Designing a minibinder against an enoyl-CoA hydratase-related protein

The problem at this site is how to cover nonpolar side chains while accommodating the arginines around them, whose charges need either water or a polar partner. The target is an enoyl-CoA hydratase-related protein from Alphaproteobacteria, and the binder is a 66-residue helical miniprotein. All structures and binding outcomes here are computed predictions, with nothing measured experimentally.

Target sequence: MLLRAAELRFSRPGGGPVGIAADDARFGLPEVRRGLIASAGGLYRLPRIVPRVVAMEMITTGRPINAAEALGFGLVNRVVPSHDVLAEAMKLAREVRANAPLAVRESVRIARIASGFDDAVLRSDAEQSQSSLQQTSDYMEGAVAFLEKRAPRWHGR

Starting binder: SDEALEEMANIILDATIELGLFDDDFLDRAEEMDPDEFRDAVEEIFDEYGDDADEFRREFREVVNR

In silico complex, binder last:
Amino acid sequence: MLLRAAELRFSRPGGGPVGIAADDARFGLPEVRRGLIASAGGLYRLPRIVPRVVAMEMITTGRPINAAEALGFGLVNRVVPSHDVLAEAMKLAREVRANAPLAVRESVRIARIASGFDDAVLRSDAEQSQSSLQQTSDYMEGAVAFLEKRAPRWHGR
Amino acid sequence: SDEALEEMANIILDATIELGLFDDDFLDRAEEMDPDEFRDAVEEIFDEYGDDADEFRREFREVVNR
């Protein structure tokens, strides 16, 4: 079983806002065991995701955690048998797609930068995003579908 | 491989969240696809979306080519 480096979730610009792990997955930053550091993002992203003392232990020992521990510390959202990972990802994707995709994208964008800015800056950004979303046809579809007691049809515009 | 499937699954999920890709019609069709059809359909969707999907497309292709 290969160690699944936590840096896979850290190296992408999107940073993977959620994660599904196989039940045999392992997560770690083992570079110190080879006299190196985790230079691809793990050193500053892992402590933003899990409790700081957990991150520091993983960083300093190079010891991996298993999937159940990763779930318990909030590194991943779901743990399933390896053969079910794709099906579980598709199930979660359906739940996300039940919502307006532009609203989801803007919500995730603002949530990602939340720790880097004051509330006044974040409020202004969110208000601009909300005003833009209110100009979309999906905004109108959401209201109409609610009144008609039906599932909305989202088109991302 | 099981690791490749896991990586593909999370790439698809992230692209759904961040770009709104992979609508319900795709998700329904995907349940009936063999692995080659599935891979090709995902790549087509990334290609059609355009430049904003470039990183997802590149990452997915790297996983597929392992």

Each step makes substitutions in the baseline, meaning the best binder so far. Target residues are always marked as such.

Step 1 changes N to I at position 10, I to Y at 17 and L to E at 21. In helix 1, N10 hydrogen-bonds to the backbone of target I20 and I17 rests on target P17, V18 and V96, while loop residue L21 grazes target R97. Predicted binding is sharply reduced. No reliable pose emerges, so the loss of the hydrogen bond is only one possible cause.

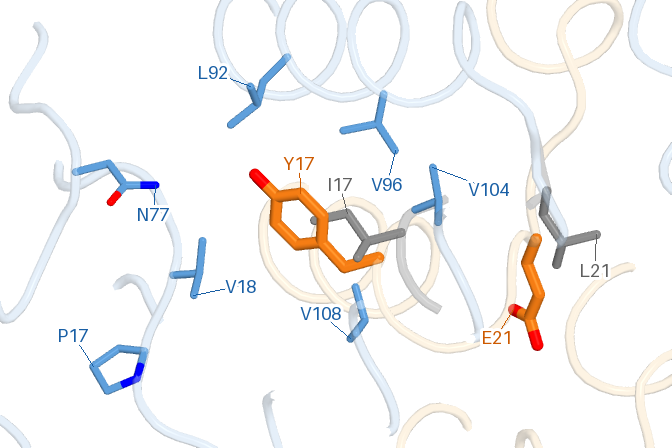
I to Y at 17 and L to E at 21 near target P17, V18 and V96, with old side chains gray, new ones orange and target residues blue. Only one of the repeated predictions is pictured each time, with dashes for its possible hydrogen bonds; the description keeps to bonds found in a majority of the models.

Step 2 swaps D to Y at position 2, which touches target S82, and E to F at 31, a helix 2 residue salt-bridged to target R94. Predicted binding is essentially unchanged, so the baseline stays. Y2 adds target H83, and F31 lies against target L86, A87 and M90, perhaps trading the salt bridge for packing of similar worth.

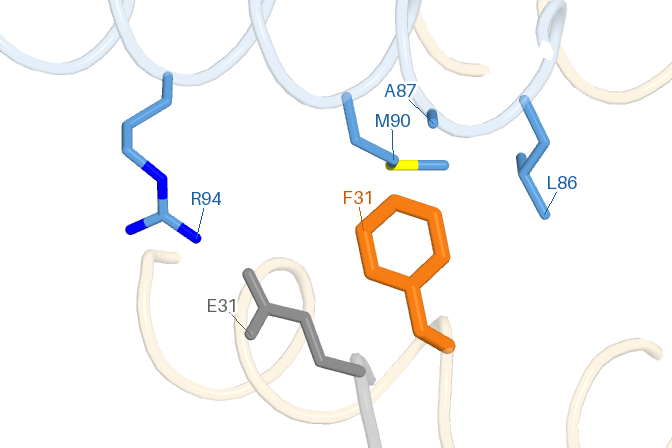
E to F at 31, with target L86, A87, M90 and R94.

Step 3 makes E to R at position 6, F to Y at 22 and F to W at 56. E6 contacts target A21 and V85, while F22 and F56 skim target R97 and R12, respectively. The variant performs about the same in silico and is dropped. R6 meets target S82 and V85, Y22 reaches target R97 and P101, and W56 stays peripheral. Packing lost along helix 1 may offset the gains.

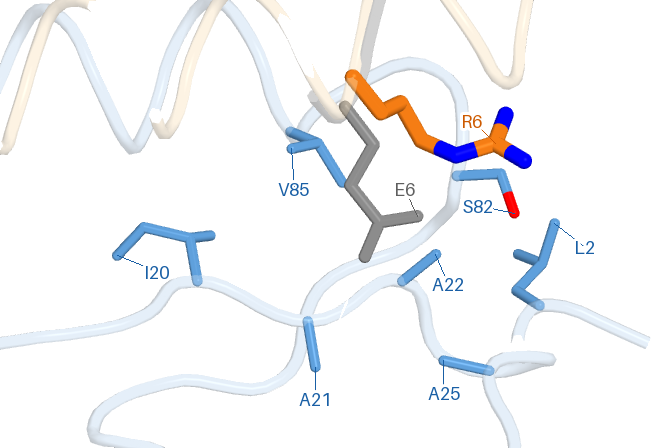
E to R at 6, with target A21, S82 and V85.

Step 4 tries I to V at position 12, which has no steady contact, and L to F at 13, which nestles among target V18, I20, L92 and A93. The modelled interface deteriorates. V12 touches target M90, but F13 exchanges target I20 for V96, and I17 loses target P17 and V18. The ring may be too bulky to let helix 1 sit as before.

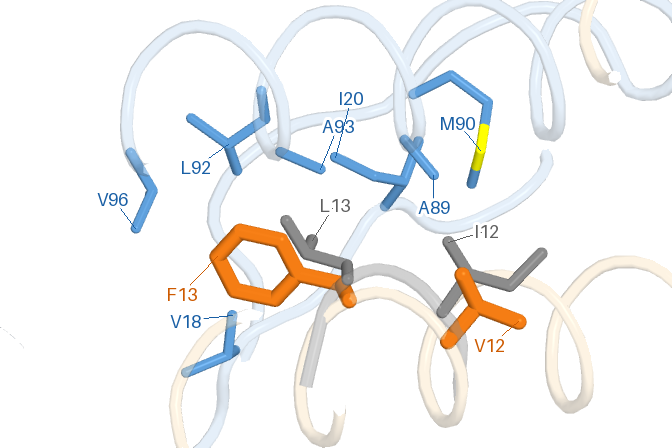
L to F at 13 and I to V at 12, with target V18, I20, M90 and L92.

Step 5 combines A to I at position 9, beside target V85 and L86, with L to S at 27, which covers target M90, A93 and R94. This is a poorer predicted binder. I9 finds no new partners, and S27 hydrogen-bonds to target R97 but retains only target M90 from its old packing. Serine probably leaves too much surface uncovered.

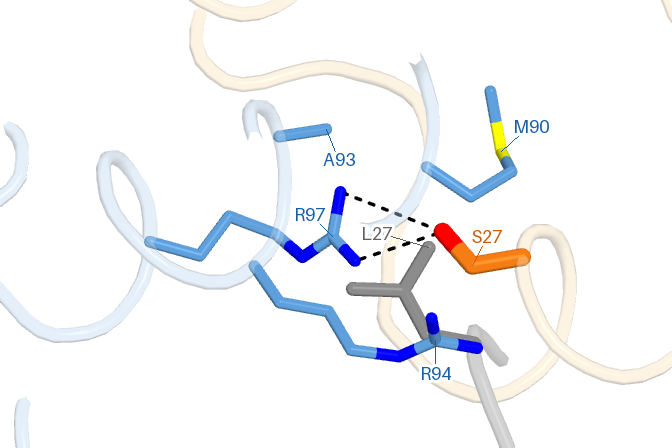
L to S at 27, with target M90, A93, R94 and R97.

Step 6 changes T to V at position 16, against target A93, V96 and R97, and E to R at 62, which has no steady partner. It outperforms the starting design in silico and becomes the baseline. V16 keeps the same neighbours, and R62 just reaches target E7. Replacing a hydroxyl with a methyl plausibly suits this largely nonpolar patch, though neither substitution is tested alone.

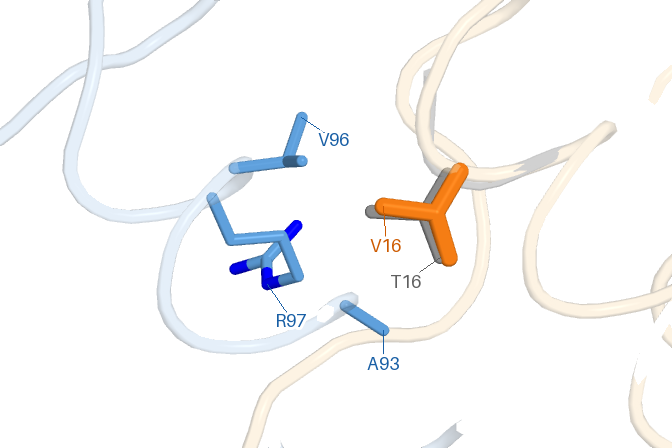
T to V at 16, with target A93, V96 and R97.

Step 7 brings L to M at position 13, E to D at 18 and E to M at 59. L13 occupies the hollow by target V18 and I20, E18 pairs with target R112, and E59 currently lacks a steady contact. The set is predicted to destabilize the complex greatly. D18 keeps the salt bridge and M59 touches target R12, but M13 loses target V18 and I20, suggesting that leucine's branched shape matters.

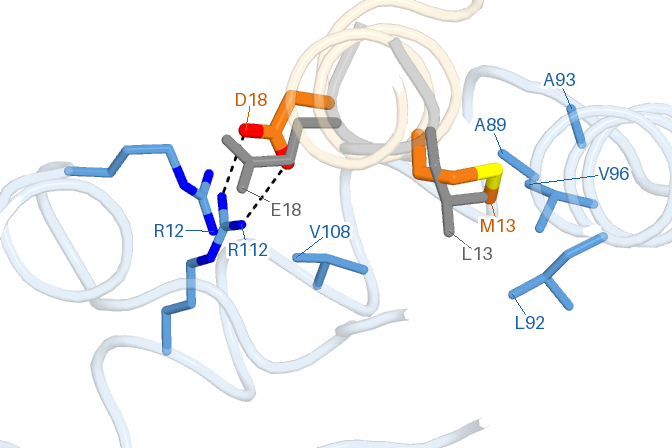
L to M at 13 and E to D at 18, with target A89, L92, A93 and R112.

Step 8 substitutes E to F at position 3, A to M at 9 and N to L at 10. The old residues contact target M1, L86 and the I20 backbone, respectively. The variant underperforms badly in silico. F3 grazes target R4 and M9 adds target A89 and M90, but L13 slips off target I20. Leucine's side chain cannot replace the N10 hydrogen bond, a likely contributor.

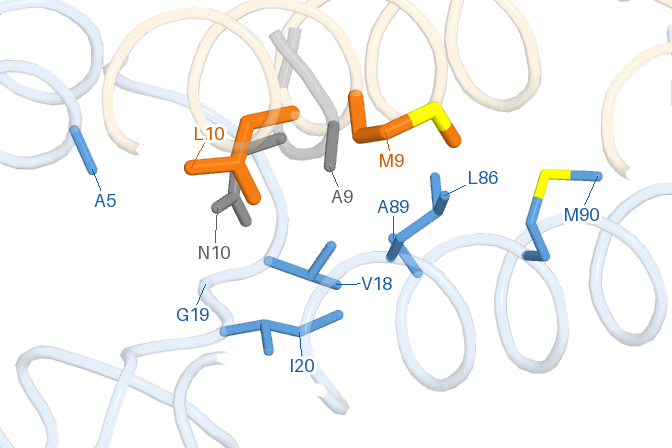
A to M at 9 and N to L at 10, with target I20, L86, A89 and M90.

Step 9 makes A to E at position 4, M to L at 8 and F to N at 22. Only F22 has a steady contact, from its backbone to target R97. Predicted binding is improved, and all three carry forward. E4 and L8 stay off the interface, N22 leans on target R97, I17 gains target V108, and R62 hydrogen-bonds to target S11. The contacts do not single out a cause.

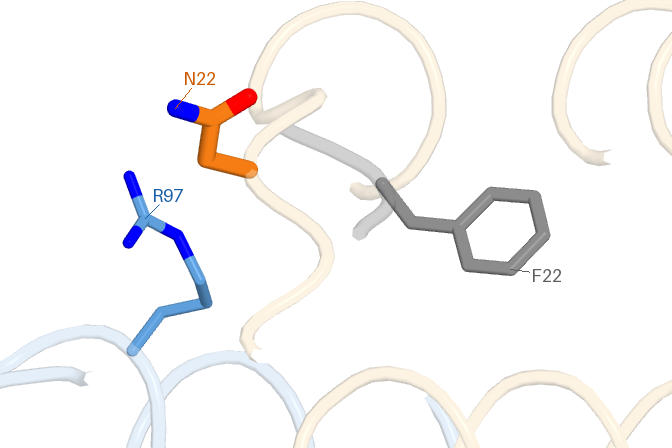
F to N at 22 beside target R97, with the old binder overlaid on the new pose.

Step 10 pairs D to Y at position 14, which salt-bridges target R12, with L to E at 27, which rests on target A93 and R94. The modelled interface deteriorates severely. Y14 hydrogen-bonds to the backbone of target V18, and E27 pairs with target R97 while lying over target M90 and A93. A carboxylate on that nonpolar surface may be costly, as may the lost D14 salt bridge.

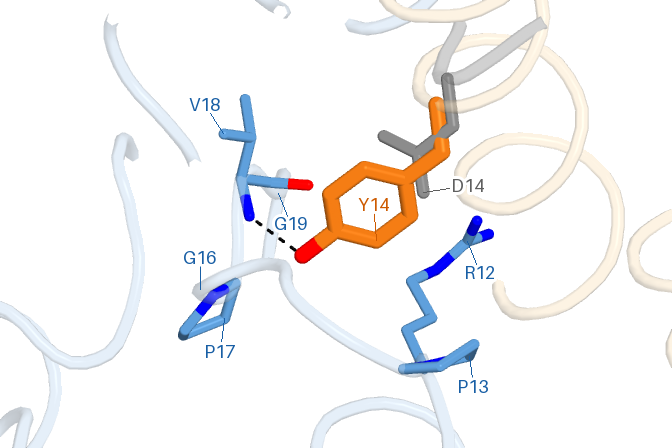
D to Y at 14, with target R12, P17 and V18.

Step 11 changes A to N at position 30 and F to N at 38, which touch target M90 and L86, respectively. The result is a far poorer predicted binder with no dependable pose. Polar amides probably suit this patch badly, and they could also disturb the binder's own core.

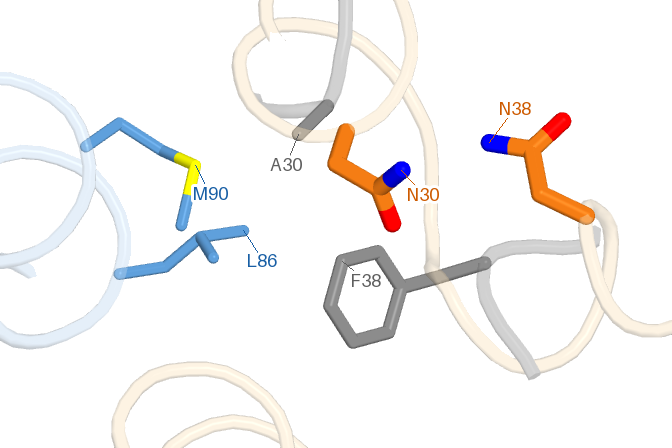
A to N at 30 and F to N at 38, with target L86 and M90.

Step 12 tries N to L at position 10, E to D at 18 and L to N at 21. N10 bonds to the target I20 backbone, E18 pairs with target R112, and L21 brushes target R97. Predicted binding is greatly reduced, and the binder cannot be placed with confidence. Every variant lacking N10 has fared very poorly, which implicates its hydrogen bond, although other substitutions always came along.

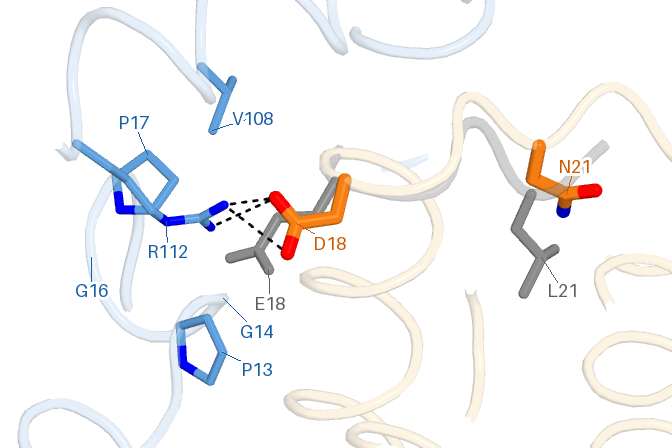
E to D at 18 and L to N at 21, with target P17, V108 and R112.

Step 13 shortens E to D at position 3, against target R4, and L to V at 27, against target A93 and R94. It underperforms the baseline in silico. D3 scarcely reaches target R4, and V27 contacts target M90 and R94 but misses A93. Lost reach at either position could explain this.

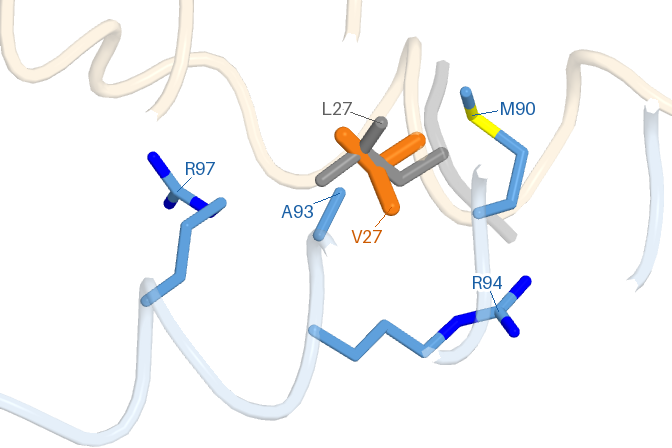
L to V at 27, with target M90, A93 and R94.

Step 14 makes D to W at position 14, A to V at 30 and R to K at 66. D14 and R66 form salt bridges with target R12 and E7, respectively, and A30 touches target M90. These substitutions are predicted to destabilize the complex markedly. W14 lies on target R12 and P17, V30 keeps target M90, K66 disengages, and F38 loses target L86. The new packing apparently cannot repay the lost contacts.

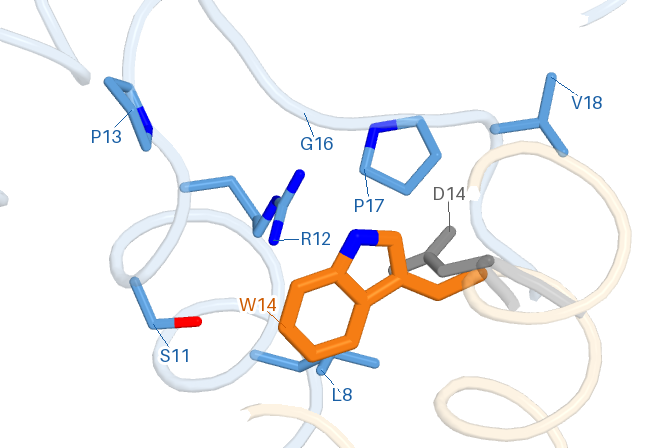
D to W at 14, with target R12, P17 and V18.

Step 15 swaps E to P at position 7 and D to E at 28, which lightly touch target L8 and R94, respectively. Predicted binding is reduced. E28 gains a salt bridge to target R94 and P7 stays marginal. Proline lacks a backbone NH and may distort helix 1.

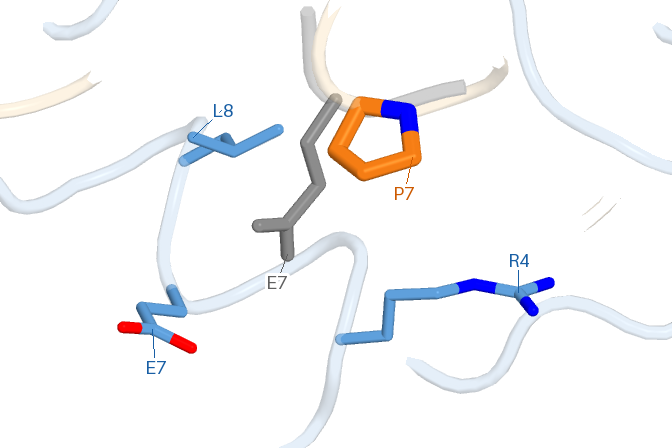
E to P at binder position 7, with target R4, E7 and L8.

Step 16 combines D to Y at position 14, salt-bridged to target R12, with N to D at 22, which leans on target R97. The modelled interface improves, and both are kept. Y14 packs among target L8, R12, V18 and G19 and hydrogen-bonds to target R9 and the V18 backbone, while D22 only grazes target R97. Tyrosine may help by offering both a ring and a hydroxyl, though D22 could contribute too. Step 10 put the same tyrosine into the same baseline, which makes E27 the likelier culprit there.

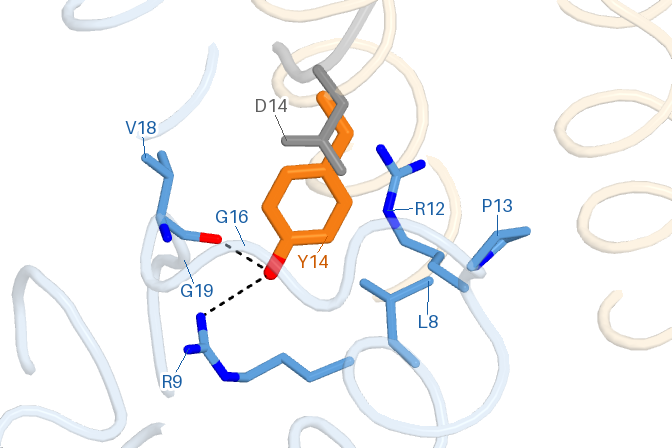
D to Y at 14, with target L8, R9, R12, V18 and G19.

The step 16 design is the best overall, a far better predicted binder than the start, with a confidently modelled interface. It carries E4, L8, Y14, V16, D22 and R62.

Final binder: SDEELEELANIILYAVIELGLDDDDFLDRAEEMDPDEFRDAVEEIFDEYGDDADEFRREFRRVVNR

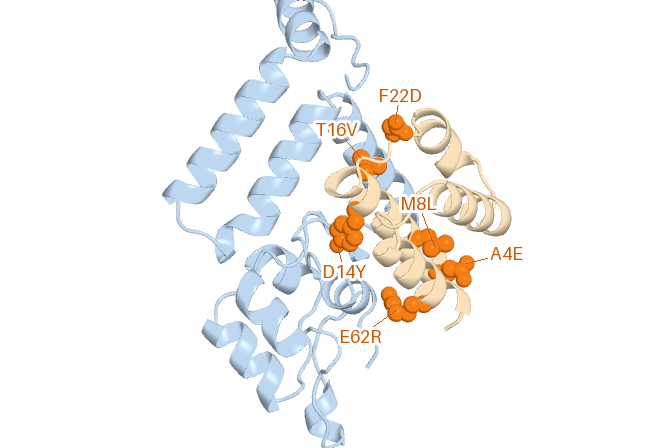
The final complex, with the target pale blue, the binder pale orange and side chains that differ from the start as orange spheres.

The predictions favor an interface carried by helix 1, although grouped substitutions make each assignment an inference. That helix wants asparagine at 10 to bond to the target I20 backbone, and leucine at 13 to fit between target V18, I20, L92 and A93. Tyrosine suits 14, where it can both pack and hydrogen-bond, and aliphatic side chains suit 16 and 17 beside target V96. Nonpolar L27, A30 and F38 cover target A93, M90 and L86, while acids at 6, 24 and 31 meet the surrounding target arginines and R62 pairs with target E7.

The predictions argue against nonpolar replacements at 10, reshaping L13, smaller or charged residues at 27, polar residues at 30 and 38, and proline within helix 1. Extra contacts at the edge do not appear to compensate for disturbing these positions.